User: The target is an ASCH domain-containing protein from Cellvibrionaceae.

Target sequence: MVAYNFQKQFADDVESGKKTQTIRKAGKRNPPKVGDALQLYTGMRTKSCRKLADVICTDIRVIKIVPKFGEVLLRLADGINWVIIDSKHNLHQLALDDGFNSEEEFFAYFEKDTDENDMFHGHLIKWEPTK

Starting minibinder: SERSIKREIGKALSEVAKSMPGFNVDDPSDIDKLFAEVVKVLREKGDEESLELAEEAESYSAEERDSYRRILKLR

Structure prediction before any mutation:
Amino acid sequence: MVAYNFQKQFADDVESGKKTQTIRKAGKRNPPKVGDALQLYTGMRTKSCRKLADVICTDIRVIKIVPKFGEVLLRLADGINWVIIDSKHNLHQLALDDGFNSEEEFFAYFEKDTDENDMFHGHLIKWEPTK
Amino acid sequence: SERSIKREIGKALSEVAKSMPGFNVDDPSDIDKLFAEVVKVLREKGDEESLELAEEAESYSAEERDSYRRILKLR
């Protein structure tokens, strides 16, 4: 069972089921697995903590975000091959699915967490809406 | 914006590198050719936005060019 916090700007979309994915920076702990229970919150570690949903992880992919090239790379289910998302349409749709208003907002958000080679490394975690 | 200009140059570098036979990211002369070709392509397109991108790309220091080179190598 894994808990994820969402900033205020994403909370309503998560609660309503409009946003059914999140991108999280790779860290020391393993990501969730398909079938894991996820508890979604806003305001964690505050008096205003509110649960948004209880959901089940339905997909997880290794992701690289490369703001300087306007590219997103997703590792395929085979664990070996990558697909590059670099078209205006697909990047815009990815940004909307992740709760942003544009690909510019998406890249600006993740640019803050890039490594020394200007790349963000993490996981794309998906769930089904509760309704 | 400055972020948008840098991203468009990165996109152009990625596209042109794919079209260069035998491109070697560790060869400084290939990096020089890549940047020169990107500037050329942008100037040939000739609209105001493309000319701005060409001027920016041409102005890059060795350090800035190496930043793009590392991404080409590691992604």
């Amino acid at each position: 069972m894994v808990a994820y916090n969402f900033q205020k700007q994403f909370a309503d979309d998560v609660e309503s089921g409009k946003k059914t994915q999140t991108i999280r920076k790779a860290g020391k702990r393993n990501p969730p697995k398909v079938g894991d229970a996820l508890q979604l919150y806003t305001g964690m570690r505050t008096k205003s903590c509110r649960k948004l949903a209880d959901v089940i992880c339905t997909d997880i992919r290794v992701i690289k975000i490369v703001p300087k090239f306007g590219e997103v790379l997703l590792r395929l289910a085979d664990g070996i091959n990558w697909v590059i998302i670099d078209s205006k349409h697909n990047l815009h749709q990815l940004a909307l699915d992740d709760g942003f208003n544009s690909e510019e907002e998406f890249f600006a958000y993740f640019e803050k967490d890039t490594d020394e080679n200007d790349m963000f490394h993490g996981h794309l975690i998906k769930w089904e809406p509760t309704k | 914006s400055e972020r948008s200009i840098k991203r468009e140059i990165g996109k152009a570098l990625s596209e042109v590198a794919k079209s260069m036979p035998g491109f070697n990211v560790d060869d400084p002369s290939d990096i020089d050719k890549l940047f020169a070709e990107v500037v050329k392509v942008l100037r040939e397109k000739g609209d105001e936005e493309s000319l701005e991108l060409a001027e920016e790309a041409e102005s890059y220091s060795a350090e800035e060019r190496d930043s793009y080179r590392r991404i080409l190598k590691l992604r």

Expert: All structures and binding outcomes here are predictions from modeled complexes, not measurements.

User: Would p.Arg70Tyr outcompete the starting binder for the target?

Expert: Plausibly not; they look evenly matched. In binder helix 4, Arg70 hydrogen-bonds to target Asn117, whereas tyrosine rests against Asn117 and Met119. The pose shifts, trading contacts elsewhere, and the starting design remains the parent.

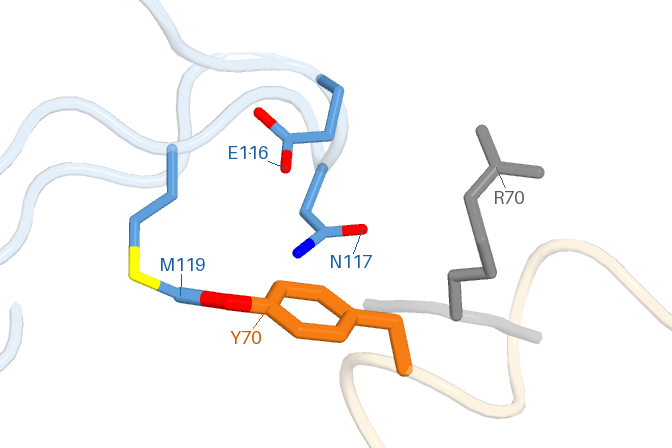
p.Arg70Tyr near target Glu116, Asn117 and Met119, with the old side chain gray, the new one orange and target residues blue. Throughout, dashed lines are the polar contacts of just the one model drawn; some don't hold up in repeat predictions, and the text doesn't count them.

User: Does p.Lys6Trp/p.Gly10Ile/p.Arg70Tyr leave binding unchanged?

Expert: No, predicted binding drops sharply, with no reliable placement of the binder. In its helix 1, Lys6 grazes target Lys68, and Gly10 grazes Lys68 and Phe69. Since Tyr70 alone is tolerated, added bulk at 6 or 10 is the likelier problem.

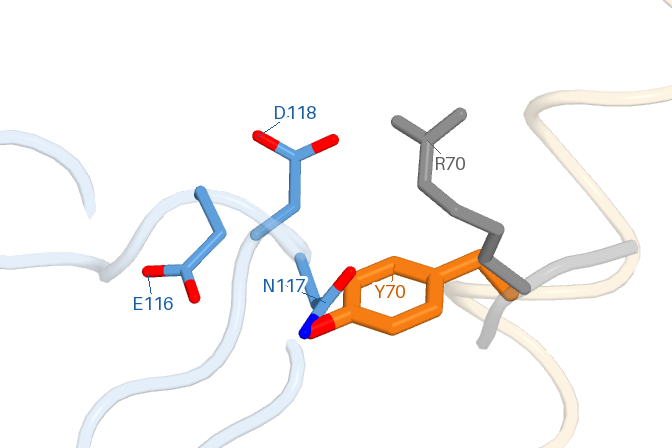
p.Arg70Tyr overlaid on the parent's pose, near target Glu116, Asn117 and Asp118.

User: After p.Lys11Glu/p.Ser14Ala/p.Leu74Ile, how well does it bind?

Expert: Probably far less well; the docking becomes uncertain. In the parent, Lys11 forms a salt bridge with target Glu103, Ser14 hydrogen-bonds to Glu71, and Leu74 contacts Asn117. Glutamate could repel Glu103 and alanine lacks the hydroxyl, but their effects aren't separable.

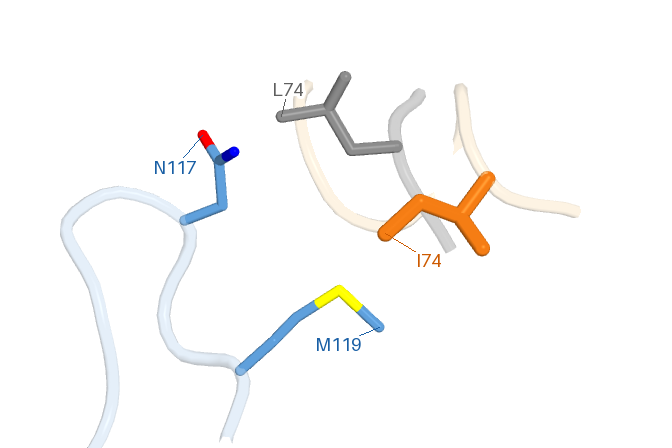
p.Leu74Ile beside target Asn117 and Met119.

User: What would you expect p.Ser67Arg/p.Ile71Ala/p.Arg75Lys to do to binding strength?

Expert: Probably weaken it greatly, leaving no dependable pose. The parent's Ser67 hydrogen-bonds to target Lys68 and Asp118, Ile71 lies against Lys68 and Phe69, and the terminal Arg75 pairs with Glu71. Crowding at 67, lost packing at 71 or altered pairing at 75 could each contribute.

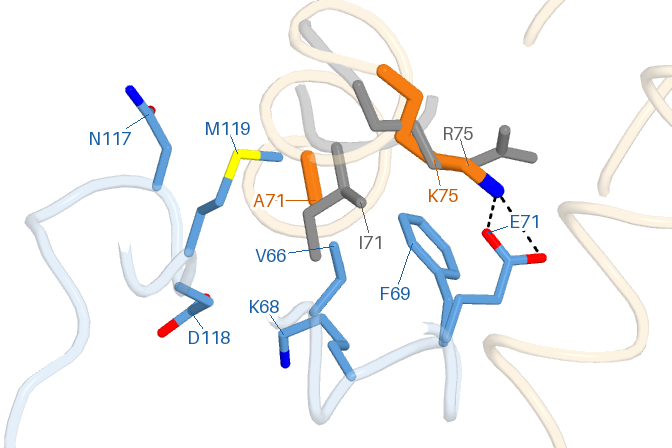
p.Arg75Lys and p.Ile71Ala near target Lys68, Phe69 and Glu71.

User: After p.Arg3Lys/p.Lys11Arg/p.Leu74Lys, does it bind more or less avidly?

Expert: Apparently neither in the prediction, so the parent stays. Binder Lys3 preserves the salt bridge to target Glu111. Arg11 keeps Glu103 but sits near the target's like-charged Lys88, while Lys74 trades Asn117 for Met119. Binder Arg7 and Glu8 gain bridges to Glu111 and Lys88, respectively, so gains and costs may cancel.

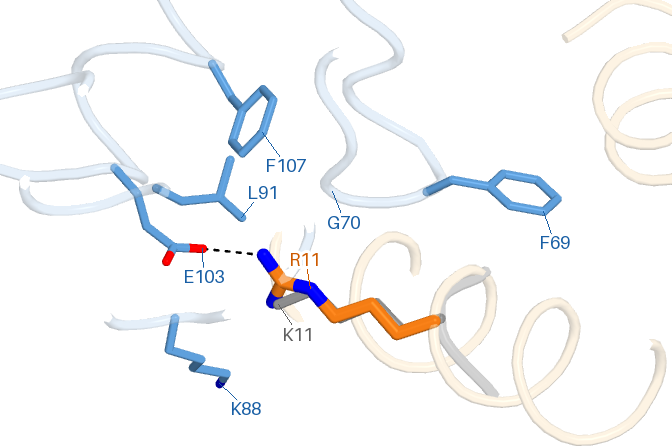
p.Lys11Arg near target Lys88 and Glu103.

User: Is p.Ser67Trp a stronger or weaker binder than the parent?

Expert: Much weaker, by prediction, with no trustworthy complex. Tryptophan replaces the small serine that hydrogen-bonds to target Lys68 and Asp118, and probably doesn't fit there.

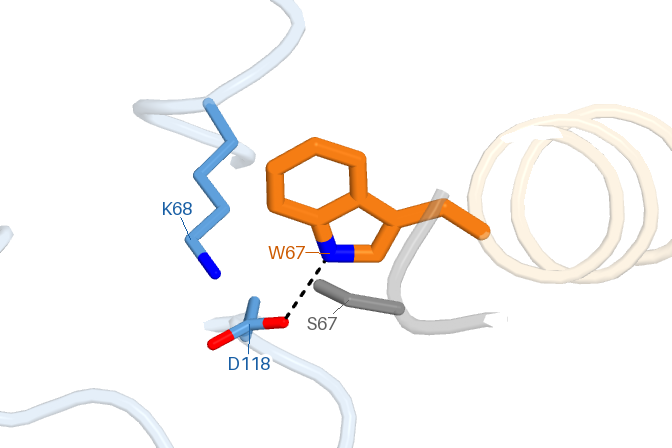
p.Ser67Trp beside target Lys68 and Asp118.

User: Would p.Arg3Lys alone outcompete the parent?

Expert: Yes, plausibly it would, and it becomes the parent. Lysine, in the binder's opening loop, keeps the salt bridge with target Glu111 and also nestles against it. Binder Arg7 gains its own bridge to Glu111, perhaps because lysine leaves more room, and Arg75 reaches target Leu73.

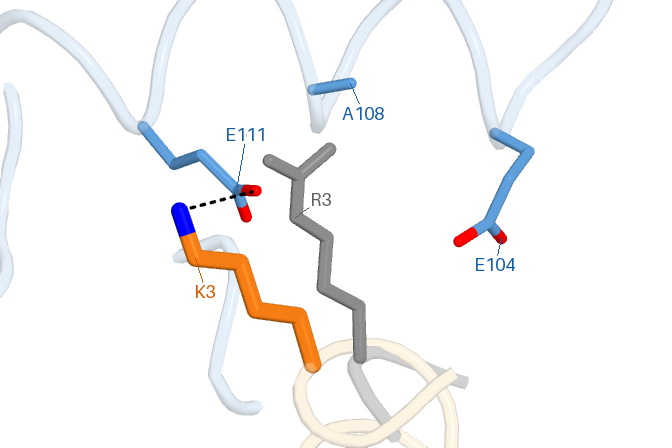
p.Arg3Lys near target Glu104, Ala108 and Glu111.

User: Does p.Lys6Arg/p.Lys11Arg/p.Leu72Glu leave binding unchanged?

Expert: No, modeled binding falls steeply and the pose is unresolved. The arginines conserve charge near target Lys68 and Glu103, but glutamate puts a charge where binder Leu72 meets the target's Phe69 ring. That is my main suspect, though it isn't isolated.

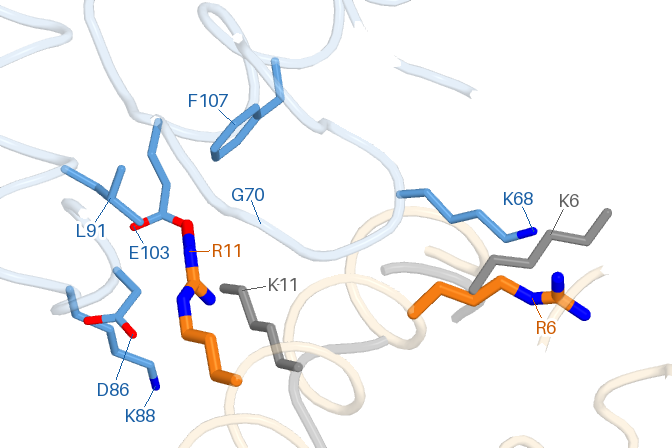
p.Lys11Arg and p.Lys6Arg near target Lys68, Lys88 and Glu103.

User: After p.Lys3Arg/p.Arg7Lys/p.Leu72Phe, how well does it bind?

Expert: Probably much less well, with no convincing pose. The parent's Arg7 hydrogen-bonds to the backbone of target Pro67, touches Gly70 and Phe107, and bridges Glu104 and Glu111. Lysine may be unable to do all that. Reverting position 3 and enlarging residue 72 beside target Phe69 may also cost.

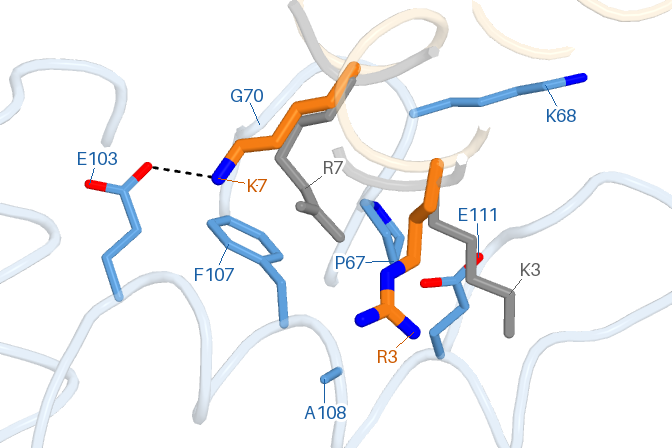
p.Arg7Lys and p.Lys3Arg near target Pro67, Phe107 and Glu111.

User: What would you expect p.Arg75Tyr to do to binding?

Expert: Probably weaken it greatly. Tyrosine adds contacts with target Val66, Ile84 and Met119, but leaves Phe69 and swaps the Glu71 salt bridge for a hydrogen bond. Although binder Lys18 now pairs with Glu71, the result suggests that broader packing cannot replace this arginine.

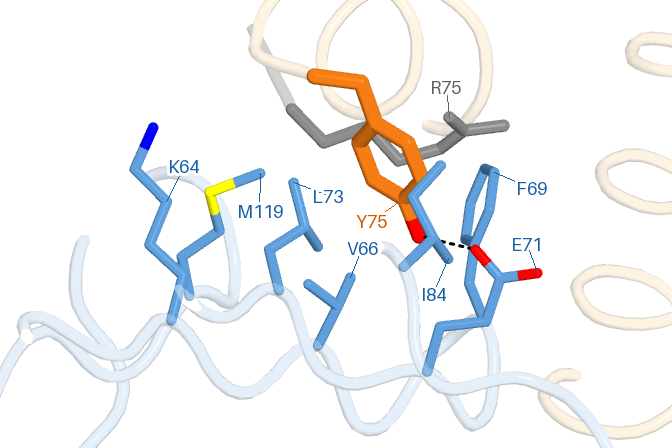
p.Arg75Tyr among target Val66, Phe69, Glu71, Ile84 and Met119.

User: After p.Lys3Arg/p.Leu34Val/p.Ile71Val, does it bind more or less avidly?

Expert: Less avidly, it seems from the model. Binder Arg3 still pairs with target Glu111, Val71 retains Lys68 and Phe69, and position 34, in helix 2, makes no lasting target contact. The binder's Ser67 loses target Lys68, and Arg75 loses Leu73. Undoing the favorable Lys3 may account for some of the decline.

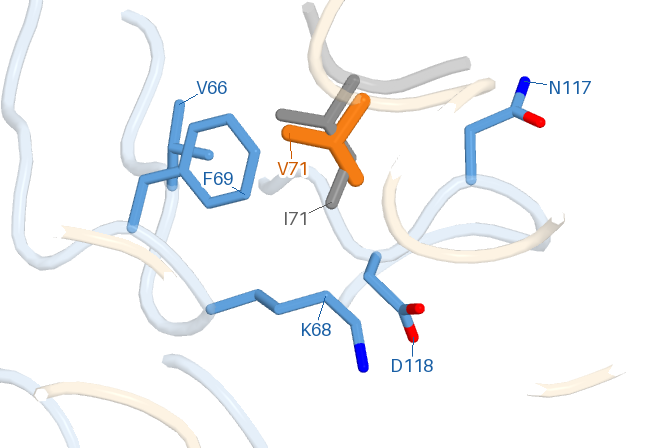
p.Ile71Val near target Lys68 and Phe69.

User: Is p.Ser4Asn/p.Ile71Val/p.Leu72Met stronger or weaker than the parent?

Expert: Stronger, as predicted, and it becomes the parent. Binder Val71 adds target Asp118 to Lys68 and Phe69, Met72 keeps leucine's contact with Phe69, and Asn4, like serine, only skims Glu104. Binder Arg70 gains a hydrogen bond to the Glu116 backbone and Arg75 reaches Val66, while Lys3 releases Glu111 and Ser14 leaves Phe69. Helix 4 may seat better, but no single mutation can take the credit.

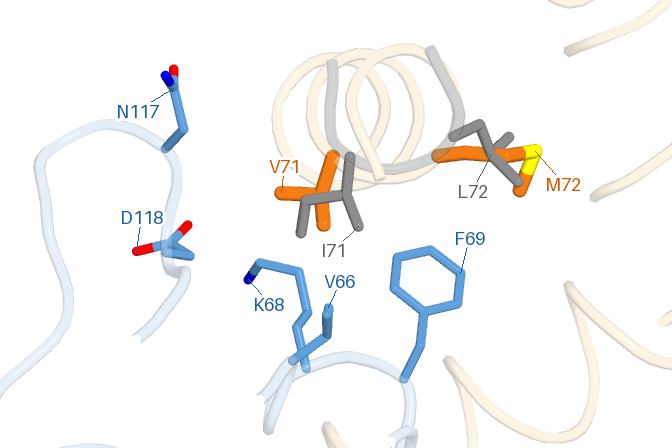
p.Ile71Val and p.Leu72Met near target Lys68, Phe69 and Asp118.

User: Would p.Glu2Arg outcompete the parent?

Expert: Plausibly not; they look evenly matched, and the parent stays. Either side chain only brushes target Glu104, probably too loosely for charge to matter. Binder Arg70 loses its backbone hydrogen bond to Glu116 without evident cost.

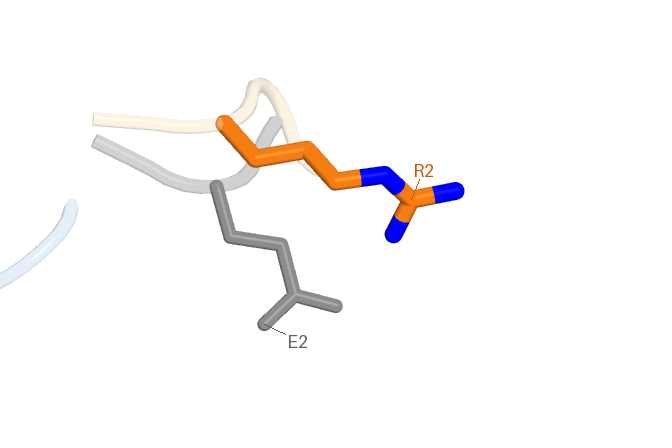
p.Glu2Arg, with no target residue close enough to draw.

User: Does p.Gly10Ala leave binding unchanged?

Expert: No, predicted binding plunges and no credible pose emerges. Binder Gly10 lightly contacts target Lys68 and Phe69, and apparently even a methyl group obstructs that approach. This also fits the earlier candidate carrying Ile10.

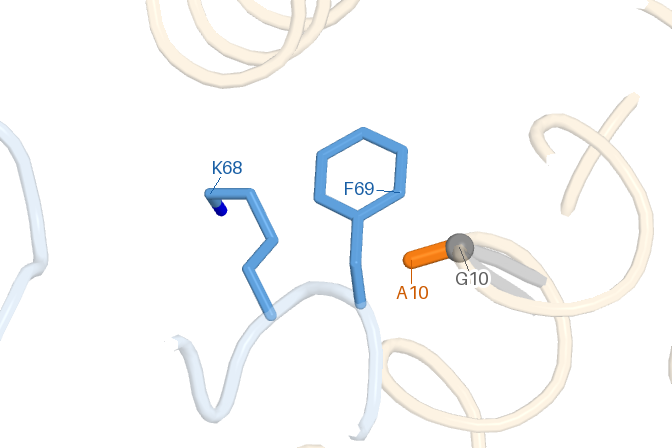
p.Gly10Ala overlaid on the parent's pose, beside target Lys68 and Phe69.

User: After p.Lys11Ile/p.Val71Glu/p.Arg75Ala, how well does it bind?

Expert: Probably far less well; its placement is uncertain. The mutations remove the salt bridges to target Glu103 and Glu71, and put an acid beside Phe69 and the negative Asp118. Any of these could hurt.

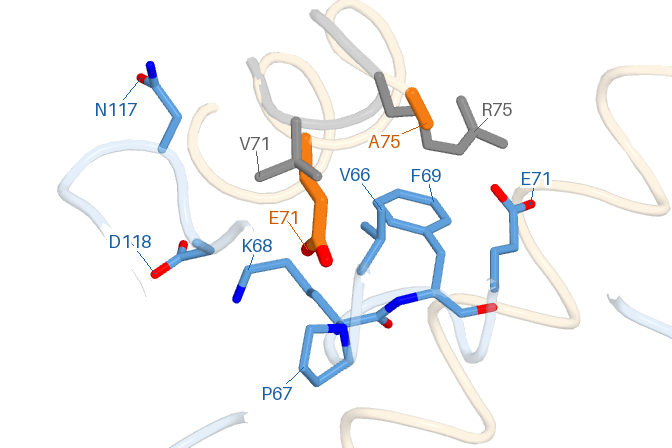
p.Val71Glu and p.Arg75Ala overlaid on the parent's pose, near target Phe69, Glu71 and Asp118.

User: What would you expect p.Asn4Arg/p.Arg7His/p.Leu74Ile to do to binding?

Expert: Probably weaken it greatly, again without a reliable pose. Histidine is shorter than binder Arg7 and mostly uncharged, so it seems unlikely to bridge target Glu104 and Glu111. Effects from position 4, near Glu104, or 74, against Asn117, can't be excluded.

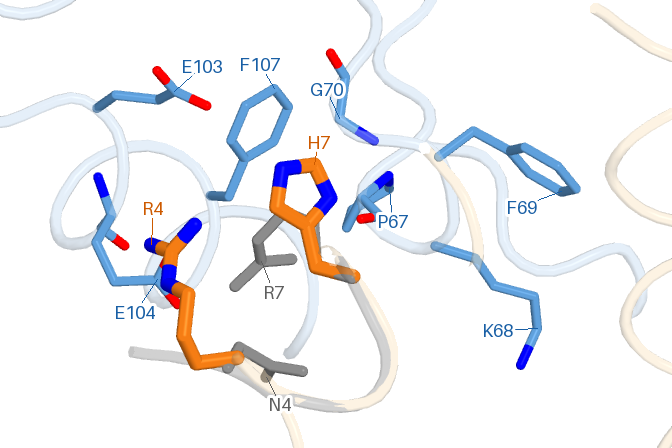
p.Arg7His and p.Asn4Arg overlaid on the parent's pose, near target Pro67, Glu104 and Phe107.

User: Which design is best overall?

Expert: The one carrying p.Arg3Lys/p.Ser4Asn/p.Ile71Val/p.Leu72Met, predicted to bind far better than the start, with a confidently modeled interface.

Final sequence: SEKNIKREIGKALSEVAKSMPGFNVDDPSDIDKLFAEVVKVLREKGDEESLELAEEAESYSAEERDSYRRVMKLR

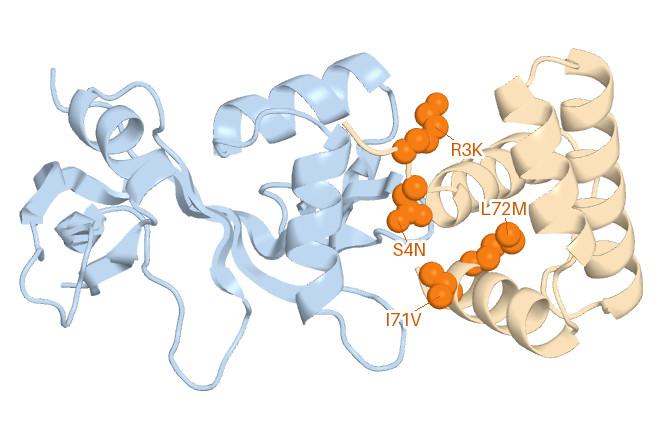
The final complex, with the target pale blue, the binder pale orange and side chains that differ from the start as orange spheres.

User: What does this target want from a binder?

Expert: The predictions favor positive side chains facing its acids: binder Arg7 against Glu104 and Glu111, Lys11 against Glu103, Lys18 against Asp86, and Arg75 against Glu71, which Ser14 also hydrogen-bonds. Around target Lys68 and Phe69, they favor hydrophobic packing from binder Tyr68, Val71 and Met72, with Leu74 against target Asn117.

On the binder, they support keeping glycine at 10, serine at 67 and arginine at 75, where single substitutions are costly, and lysine over arginine at 3. Replacing Arg7, removing the positive charge at 11 and placing acids at 71 or 72 also look best avoided, though that evidence comes only from combined mutations. Positions 2 and 70 tolerate the substitutions tried.